# Fitting a nanobody to a response regulator from Streptomyces rochei

Arginines invite salt bridges but are flexible and well solvated, while proline and glycine offer little beyond shallow surfaces and exposed backbone. A nanobody faced both problems at this site on a response regulator transcription factor from Streptomyces rochei. Nothing here was measured: all structures and effects on binding are predictions.

Target: MRNPSVPGQPLTPGQLAALRLAASGYTSRQIAARLGNTTESGVHLRLKEATVRLGARSRTHAVVIALRRRIIRFDDIEPATEPTPAEEGRADRAYWTTRYDA

Starting nanobody: EVQLVESGGGLVQAGGSLRLSCVASGITIKDHAMAWYRQPPGNERDWVATIYIDGTYYADSVKGRFTVSRDNAKNTLYLQMNSLEPEDTATYYCWDWYNQIWGQGTLVTVSS

Predicted starting complex, target first:
């Protein structure tokens, strides 16, 4: 893959799918598992290229720009989960786990 | 009920100009992310231009020659194509990202 992504170029279906799942809080490993046709490294590349195409400075900024441009919708984002007892033991996971009301 | 209908295609000599229109019905396209794509004969659909709420963007092959714009009063997206080259020959499609719908396409043939 020699041609770099440029700002303003529309996301590919794979980039959009990865960005939508990232917006729902999944890690690149989890996204790869859910998509089934790529690796964690492949997801990282898709998200990096989506960030460039959106003209964003980071993945967080890319999600916000995509929402502003209505490339992804709030209704497409999975709601916050509540911690289960098995998940409570990780402060870093608890820190990132939120509940979204739709 | 929701439709995008392209028009304005045709046969034009190299160096000429055309303006394509994409009229939306059943929706209001104000502020939608929308794009023009083109499909050369026997090839995949290629991105041409995008209009977002915050700006317009172009593929390198058309930059400086093509301009995307929108007229909200007419609920219409436009593609002004100048300095046309034979390589611009394709069926041109408009795409509304928000509703995820394509138009039917309009054929542009640029002859040398």
């Amino acid at each position: 893959m020699r041609n770099p992504s440029v700002p303003g170029q529309p996301l590919t279906p794979g980039q959009l799918a990865a960005l939508r799942l990232a917006a729902s809080g999944y890690t690149s490993r989890q996204i790869a598992a859910r998509l089934g046709n790529t690796t964690e490294s492949g997801v990282h590349l898709r998200l990096k290229e989506a960030t460039v195409r959106l003209g964003a400075r980071s993945r967080t900024h890319a999600v916000v720009i995509a929402l502003r441009r209505r490339i992804i919708r709030f209704d497409d984002i999975e709601p916050a989960t509540e911690p289960t007892p098995a998940e409570e033991g990780r402060a870093d996971r608890a820190y990132w786990t939120t509940r979204y009301d739709a | 009920e929701v439709q995008l209908v392209e028009s304005g295609g045709g046969l034009v000599q190299a160096g000429g100009s055309l303006r394509l229109s994409c009229v939306a019905s059943g929706i209001t396209i104000k502020d939608h992310a929308m794009a023009w794509y083109r499909q050369p004969p026997g090839n995949e659909r290629d991105w041409v231009a995008t209009i977002y709420i915050d700006g317009t963007y172009y593929a390198d092959s058309v930059k400086g020659r093509f301009t995307v714009s929108r007229d909200n009063a007419k609920n219409t997206l436009y593609l002004q194509m100048n300095s046309l080259e034979p390589e611009d020959t394709a069926t041109y499609y408009c795409w509304d990202w928000y509703n995820q719908i394509w138009g039917q396409g309009t054929l542009v043939t640029v002859s040398s």

Numbering is sequential along each chain, without an antibody scheme. The target presented a loop from Val6 to Pro10 and a stretch from Arg68 to Arg73 that runs out of a helix into another loop. The nanobody met them with CDR2, CDR3 and framework residues Tyr37 and Trp47. All mutations were in the nanobody, and each mutant was built on and compared with the reference, the best design up to that point.

## T50V and Y98W

In CDR2, Thr50 hydrogen-bonded to the backbone of target Gly8; in CDR3, Tyr98 lay against target Arg70 and Arg73. With these mutations, predicted binding improved, and both were carried forward. Val50 gave up the hydrogen bond and only brushed Gly8 and Pro10, while Trp98 kept both arginines. A nonpolar neighbour may suit the proline, or a broader ring the arginines; the effects were not separated.

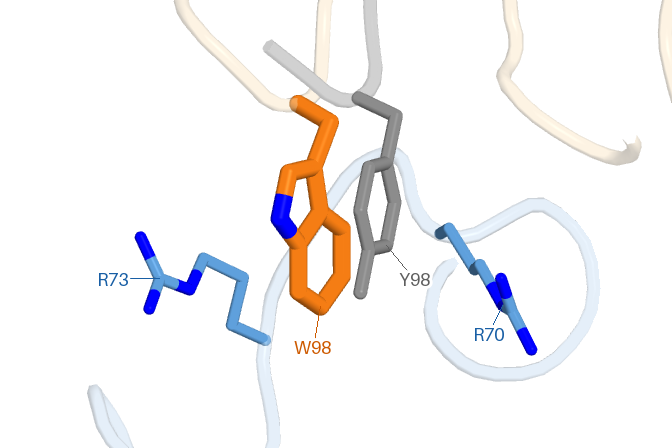
Y98W beside Arg70 and Arg73, with the old side chain gray, the new one orange and target residues blue. Dashes in these pictures mark polar contacts in a single prediction; the text counts only contacts that most of the models share.

## I53H and W98L

Ile53 in CDR2 grazed target Arg68 and Arg69, and Trp98 rested on Arg70 and Arg73. By prediction, the pair probably impaired binding severely. No reliable complex emerged, leaving the cause open, though leucine cannot stack with arginine as an aromatic ring can.

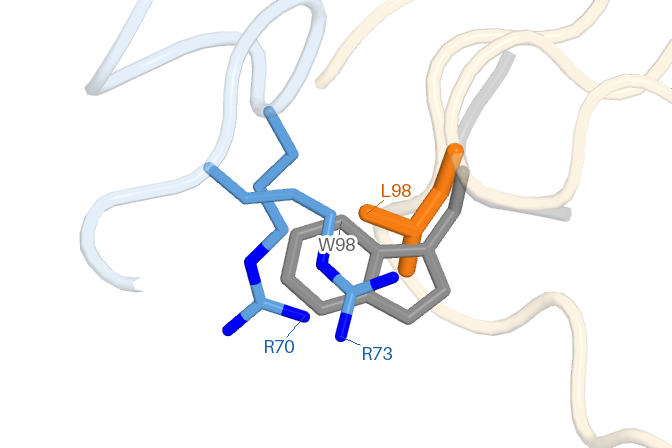
W98L laid onto the earlier pose, near target Arg70 and Arg73.

## D54G and Y57L

Asp54 formed a salt bridge with target Arg69, while Tyr57, also in CDR2, hydrogen-bonded to that arginine and covered Pro7 and Gly8. This pair was a large predicted loss for binding. The mutant could not be placed with confidence, plausibly because neither glycine nor leucine offers Arg69 a polar side chain.

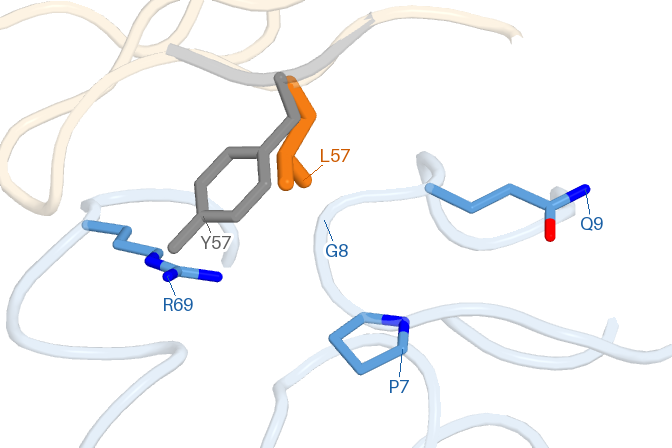
Y57L laid onto the earlier pose, near target Pro7, Gly8 and Arg69.

## D31E, D54L and Y57K

Asp31 in CDR1 lay at the fringe of target Arg70, while Asp54 and Tyr57 held Arg69. Together, the mutations yielded a much looser predicted binder, with no trustworthy orientation. Removing an acid and adding a lysine may have made the surroundings of Arg69 repulsive.

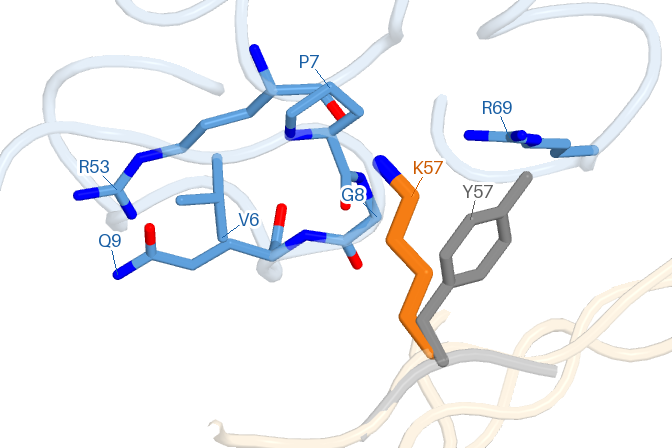
Y57K laid onto the earlier pose, near target Pro7, Gly8 and Arg69.

## Y52L, Y57E and W98Y

Tyr52 in CDR2 spanned both target segments, hydrogen-bonding to the Gly8 backbone and contacting Gly8, Arg69 and Ile71. Tyr57 covered Pro7 and Gly8, and Trp98 met Arg70 and Arg73. Computed binding suffered badly, and the docking was unresolved. Glutamate might have complemented Arg69, but apparently could not offset changes that removed both CDR2 rings.

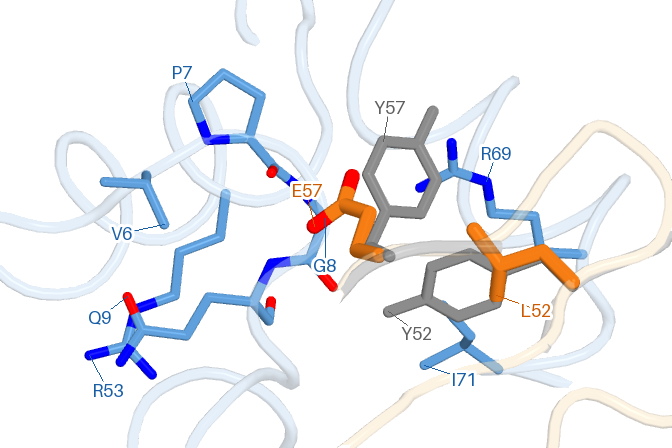
Y52L and Y57E laid onto the earlier pose, near target Pro7, Gly8, Arg69 and Ile71.

## Y52L and D54Q

Tyr52 linked target Gly8 to Arg69, and Asp54 paired with the arginine's charge. These mutations probably weakened binding greatly, according to the prediction. No dependable structure resulted. Leucine lacks the hydroxyl and glutamine the charge, so either could have loosened CDR2.

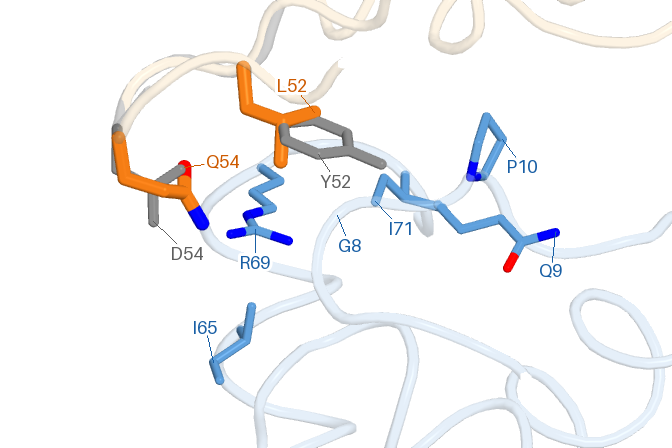
Y52L and D54Q laid onto the earlier pose, near target Gly8, Arg69 and Ile71.

## Y57H and W98P

Tyr57 contacted target Pro7, Gly8 and Arg69, and Trp98 lay along Arg70 and Arg73. The pair was predicted to be roughly binding-neutral and was not kept. His57 retained only Gly8, Pro98 scarcely reached the arginines, and Val50 replaced Tyr37 against target Pro10. The thinner contacts do not explain the tolerance, but neither original ring seemed indispensable.

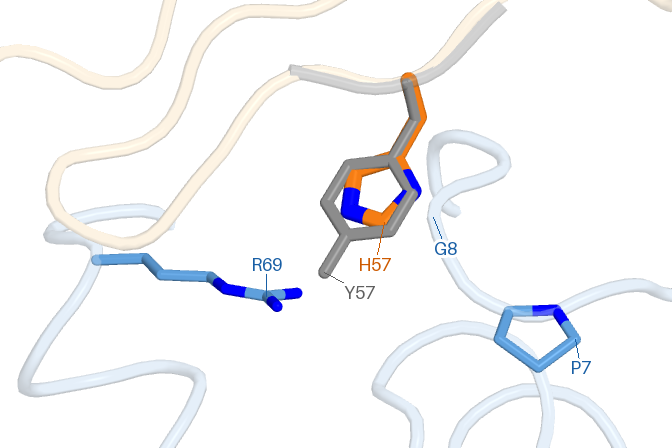
Y57H near target Pro7, Gly8 and Arg69.

## D54Q and W98Q

Asp54 bridged to target Arg69, while Trp98 leaned on Arg70 and Arg73. Glutamine at both positions yielded a far looser predicted binder, with uncertain placement. Since position 98 had accepted proline, the missing charge at 54 was the likelier cause.

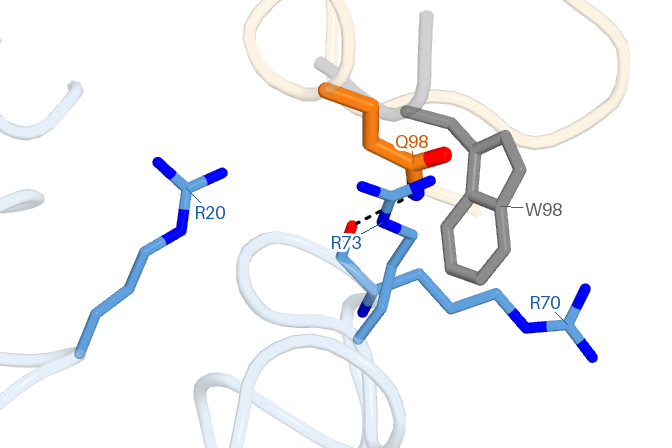
W98Q near target Arg20, Arg70 and Arg73.

## D31N and Y52H

Asp31 made only glancing contact with target Arg70, whereas Tyr52 engaged Gly8, Arg69 and Ile71. Predicted binding fell sharply, and no convincing complex formed. Histidine may be too short to reproduce the tyrosine's backbone hydrogen bond, although neutralizing Asp31 could also have contributed.

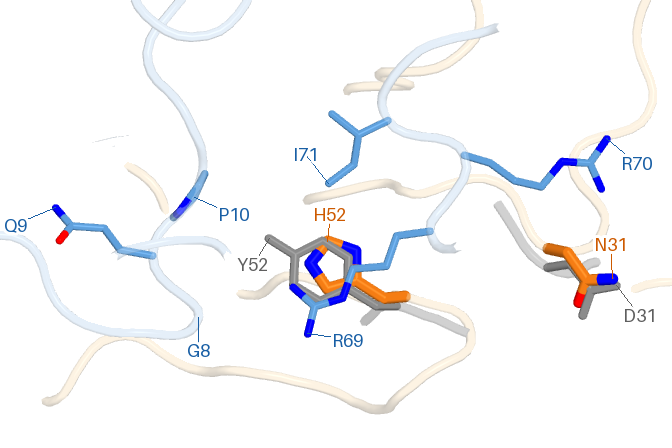
Y52H and D31N near target Gly8, Arg69, Arg70 and Ile71.

## Y52V and Y57H

Both tyrosines touched target Gly8 and Arg69. In the model, replacing them probably impaired binding heavily. The binding mode was left undefined. His57 had been tolerated earlier, so suspicion fell on Val52, which is too small to span the two target segments.

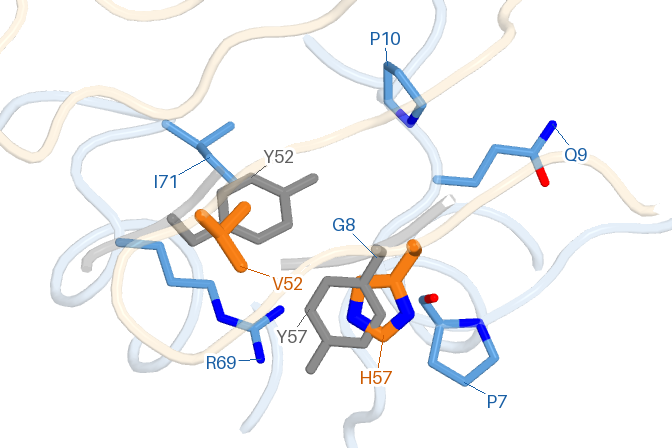
Y52V and Y57H near target Pro7, Gly8, Arg69 and Ile71.

## Y57F, W97Y and W98R

Tyr57 hydrogen-bonded to target Arg69. In CDR3, Trp97 contacted Pro10 and Ile71, and Trp98 contacted Arg70 and Arg73. The combination was about neutral for predicted binding, so the reference stood. Phe57 still covered Pro7 and Gly8, Tyr97 kept only Pro10, and Arg98 placed a like charge near Arg73. The hydroxyl at 57 thus appeared dispensable; why the charge was tolerated is unclear.

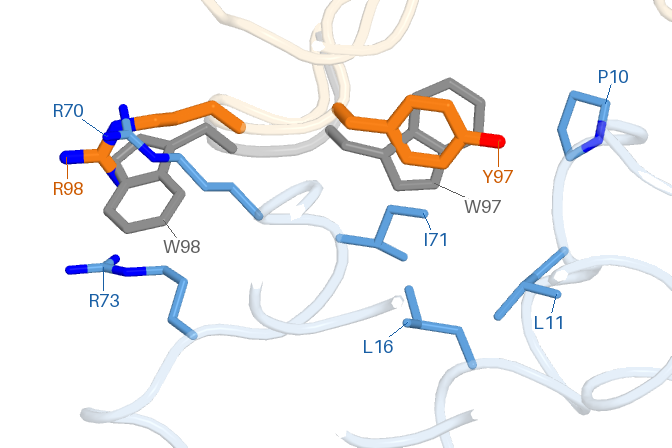
W97Y and W98R near target Pro10, Arg70, Ile71 and Arg73.

## D31E and V50N

Asp31 skimmed target Arg70, and Val50 sat lightly by Gly8 and Pro10. These mutations yielded a much weaker predicted binder. Glu31 did form a salt bridge with Arg70, and Asn50 hydrogen-bonded to the Gly8 backbone, but Tyr52 lost both its hydrogen bond and its packing there. Asparagine may have competed with the tyrosine, a poor exchange despite the added polar contacts.

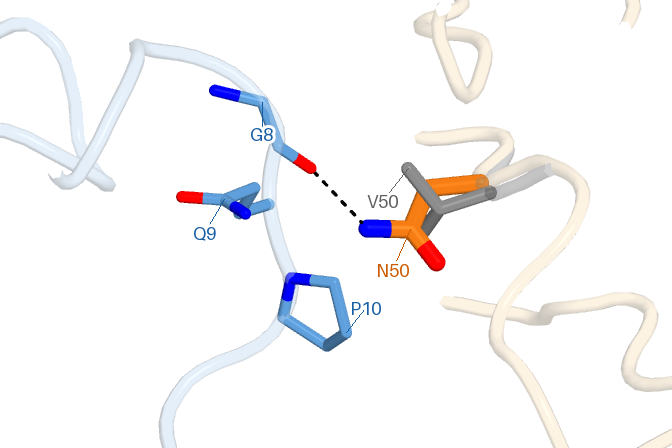
V50N near target Gly8, Gln9 and Pro10.

## Y52T, Y57S and W98Y

Tyr52 and Tyr57 held target Gly8 and Arg69, while Trp98 met Arg70 and Arg73. Modelled binding suffered greatly. Thr52 retained only Arg69, Ser57 hydrogen-bonded to the Gly8 backbone, and Tyr98 kept both arginines. Nanobody Lys30 and Ala33 gained backbone hydrogen bonds to Arg70 and Arg69 respectively, suggesting a shifted fit that failed to make up for the two rings.

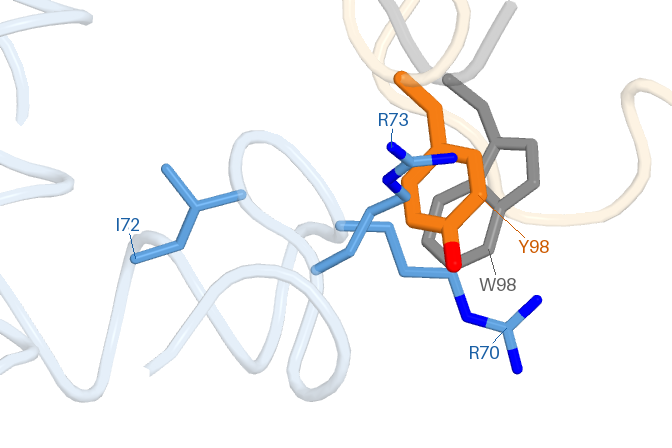
W98Y near target Arg70, Ile72 and Arg73.

## W97L and W98Y

Trp97 lay against target Pro10 and Ile71, and Trp98 against Arg70 and Arg73. Going by the prediction, this pair probably improved binding, and it became the reference. Leu97 only grazed Pro10, while Tyr98 preserved the arginine contacts. No added contact explains the gain; perhaps a less bulky CDR3 settled more easily.

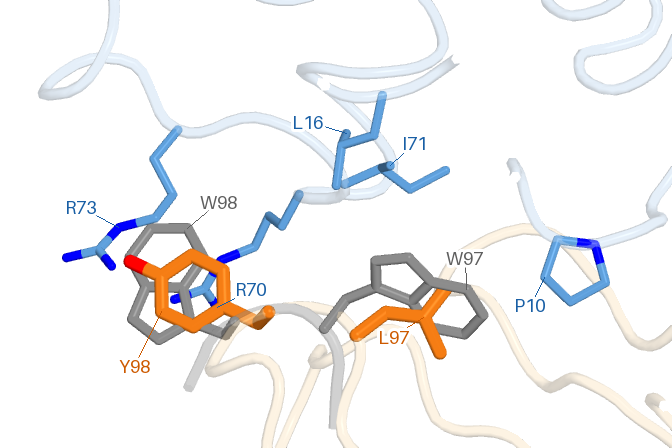
W97L and W98Y near target Pro10, Arg70, Ile71 and Arg73.

## D31E, H32W and I53P

All three residues were peripheral: Asp31 brushed target Arg69 and Arg70, His32 in CDR1 brushed Arg70, and Ile53 brushed Arg68 and Arg69. The set was a predicted gain for binding and was carried forward. Glu31 formed a salt bridge with Arg70, Trp32 lay against Arg73, and Pro53 met Arg69.

The interface also rearranged. Leu97 and Tyr98 reached target Ile71 as Tyr52 left it, and Tyr98 released Arg70 and gained a backbone hydrogen bond to target Arg20. A longer acid, a broad ring and a stiffer CDR2 could each have helped. The presence of Glu31 here also pointed to V50N as the earlier liability.

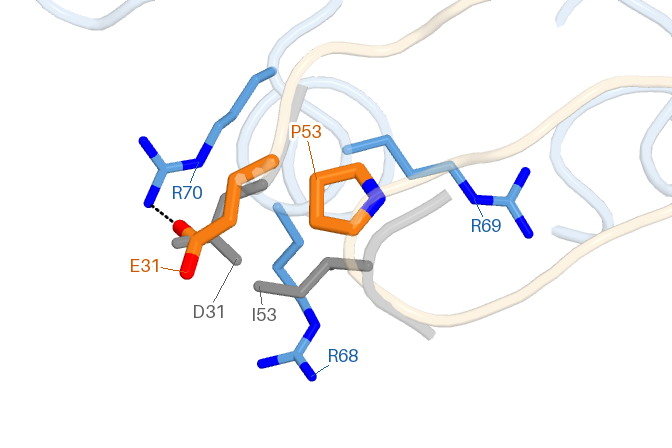
I53P and D31E near target Arg68, Arg69 and Arg70.

## V50D and Y52F

Val50 now rested on target Pro10, and Tyr52 still hydrogen-bonded to the Gly8 backbone. Applied to this reference, the mutations yielded a far looser predicted binder that could not be reliably positioned. Burying a carboxylate beside proline would be costly, and phenylalanine cannot make the hydrogen bond; either might have sufficed.

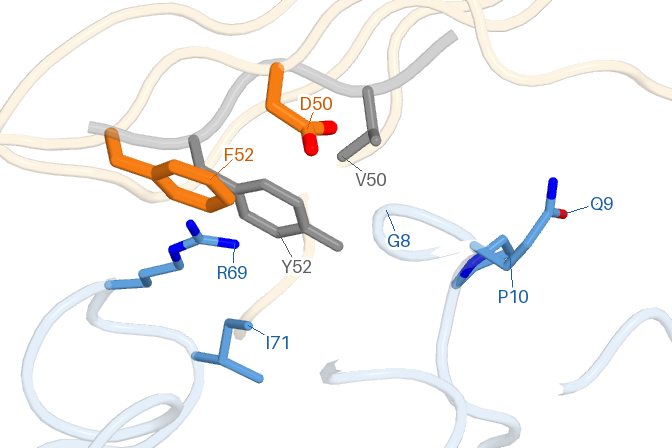
V50D and Y52F laid onto the earlier pose, near target Gly8, Pro10 and Arg69.

## P53S and Y57P

Pro53 sat against target Arg69, while Tyr57 covered Pro7 and Gly8 and hydrogen-bonded to Arg69. Predicted binding suffered. Ser53 found the backbone of target Arg68, but Pro57 retained only Gly8. The new hydrogen bond apparently did not repay the lost contacts or the altered backbone constraints in CDR2.

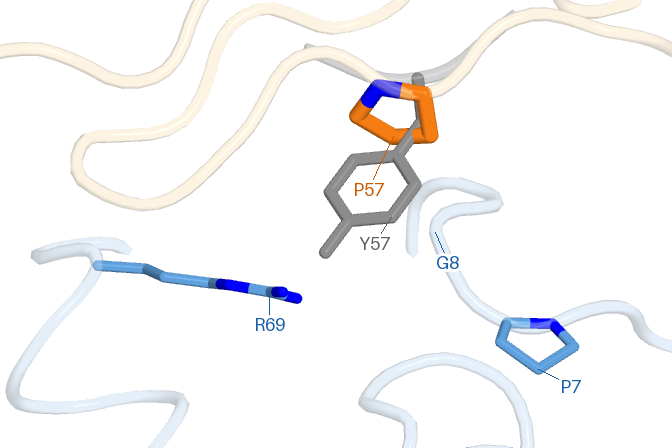
Y57P near target Pro7, Gly8 and Arg69.

## E31D and Y98W

Glu31 paired with target Arg70. Tyr98 contacted Ile71, Ile72, Arg73 and Asp76, with hydrogen bonds to Asp76 and, through backbone, to Arg20. These mutations probably impaired binding, as modelled. Asp31 lost the salt bridge, presumably for lack of reach. Trp98 kept both hydrogen bonds but no longer nestled against Ile72 and Asp76, so either change could have mattered.

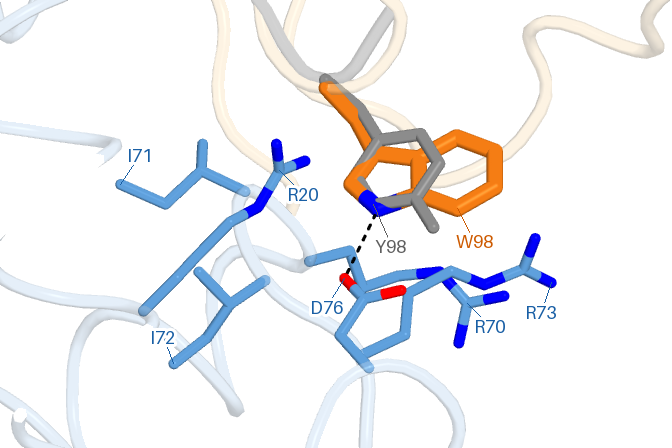
Y98W near target Arg20, Ile71, Ile72, Arg73 and Asp76.

## Y52M, L97V and Y98L

Tyr52 held target Gly8 and Arg69, Leu97 touched Pro10 and Ile71, and Tyr98 lay along Ile71 to Arg73 and Asp76. The combination was a large predicted loss for binding. No credible arrangement emerged. Losing both tyrosines' rings and hydroxyls was a likely cause, with the shorter valine possibly adding to it.

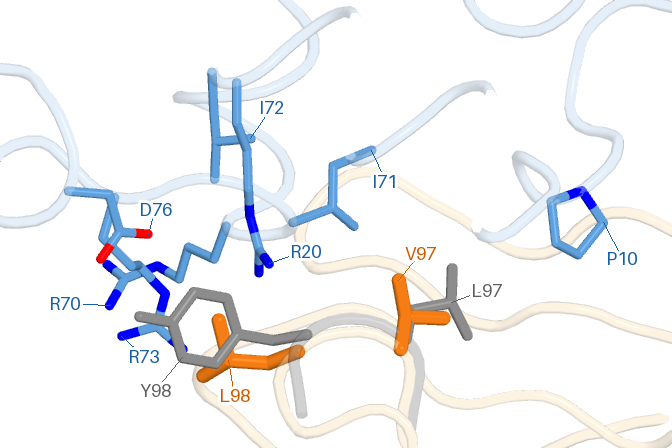
L97V and Y98L laid onto the earlier pose, near target Pro10, Ile71, Arg73 and Asp76.

## The resulting design

The best design was the reference established by D31E, H32W and I53P, which also carried T50V and W97L and had regained the original Tyr98. Its predicted binding was far better than that of the starting nanobody, and its interface was modelled with confidence.

Final nanobody: EVQLVESGGGLVQAGGSLRLSCVASGITIKEWAMAWYRQPPGNERDWVAVIYPDGTYYADSVKGRFTVSRDNAKNTLYLQMNSLEPEDTATYYCWDLYNQIWGQGTLVTVSS

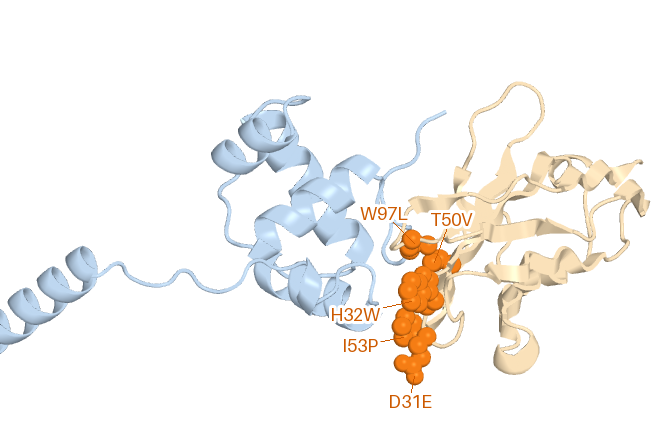
The whole final complex, with the target pale blue, the nanobody pale orange and side chains that differ from the start as orange spheres.

## What this target wants from a binder

The predictions favored a CDR2 with Tyr52 bonded to the backbone of target Gly8 and Asp54 paired with target Arg69. Every mutant that replaced either fared far worse, although each carried other mutations too. Position 57, over target Pro7 and Gly8, seemed to prefer an aromatic ring without needing the hydroxyl.

Around target Pro10 and Ile71, the models favored moderate hydrophobic side chains, Val50 and Leu97, with framework Tyr37 and Trp47 also against the proline. The arginines were best served by a long acid, Glu31, at Arg70, a broad ring, Trp32, at Arg73, and compact Pro53 beside Arg69. Position 98 was more permissive, but in the final setting tyrosine fitted the target's Ile71 to Asp76 stretch well, while nanobody Gln100 lay against target Pro13 and Leu16.

The predictions argued against asparagine or aspartate at 50, against removing the charge at 54, and above all against trading away Tyr52's contacts, even for new hydrogen bonds elsewhere.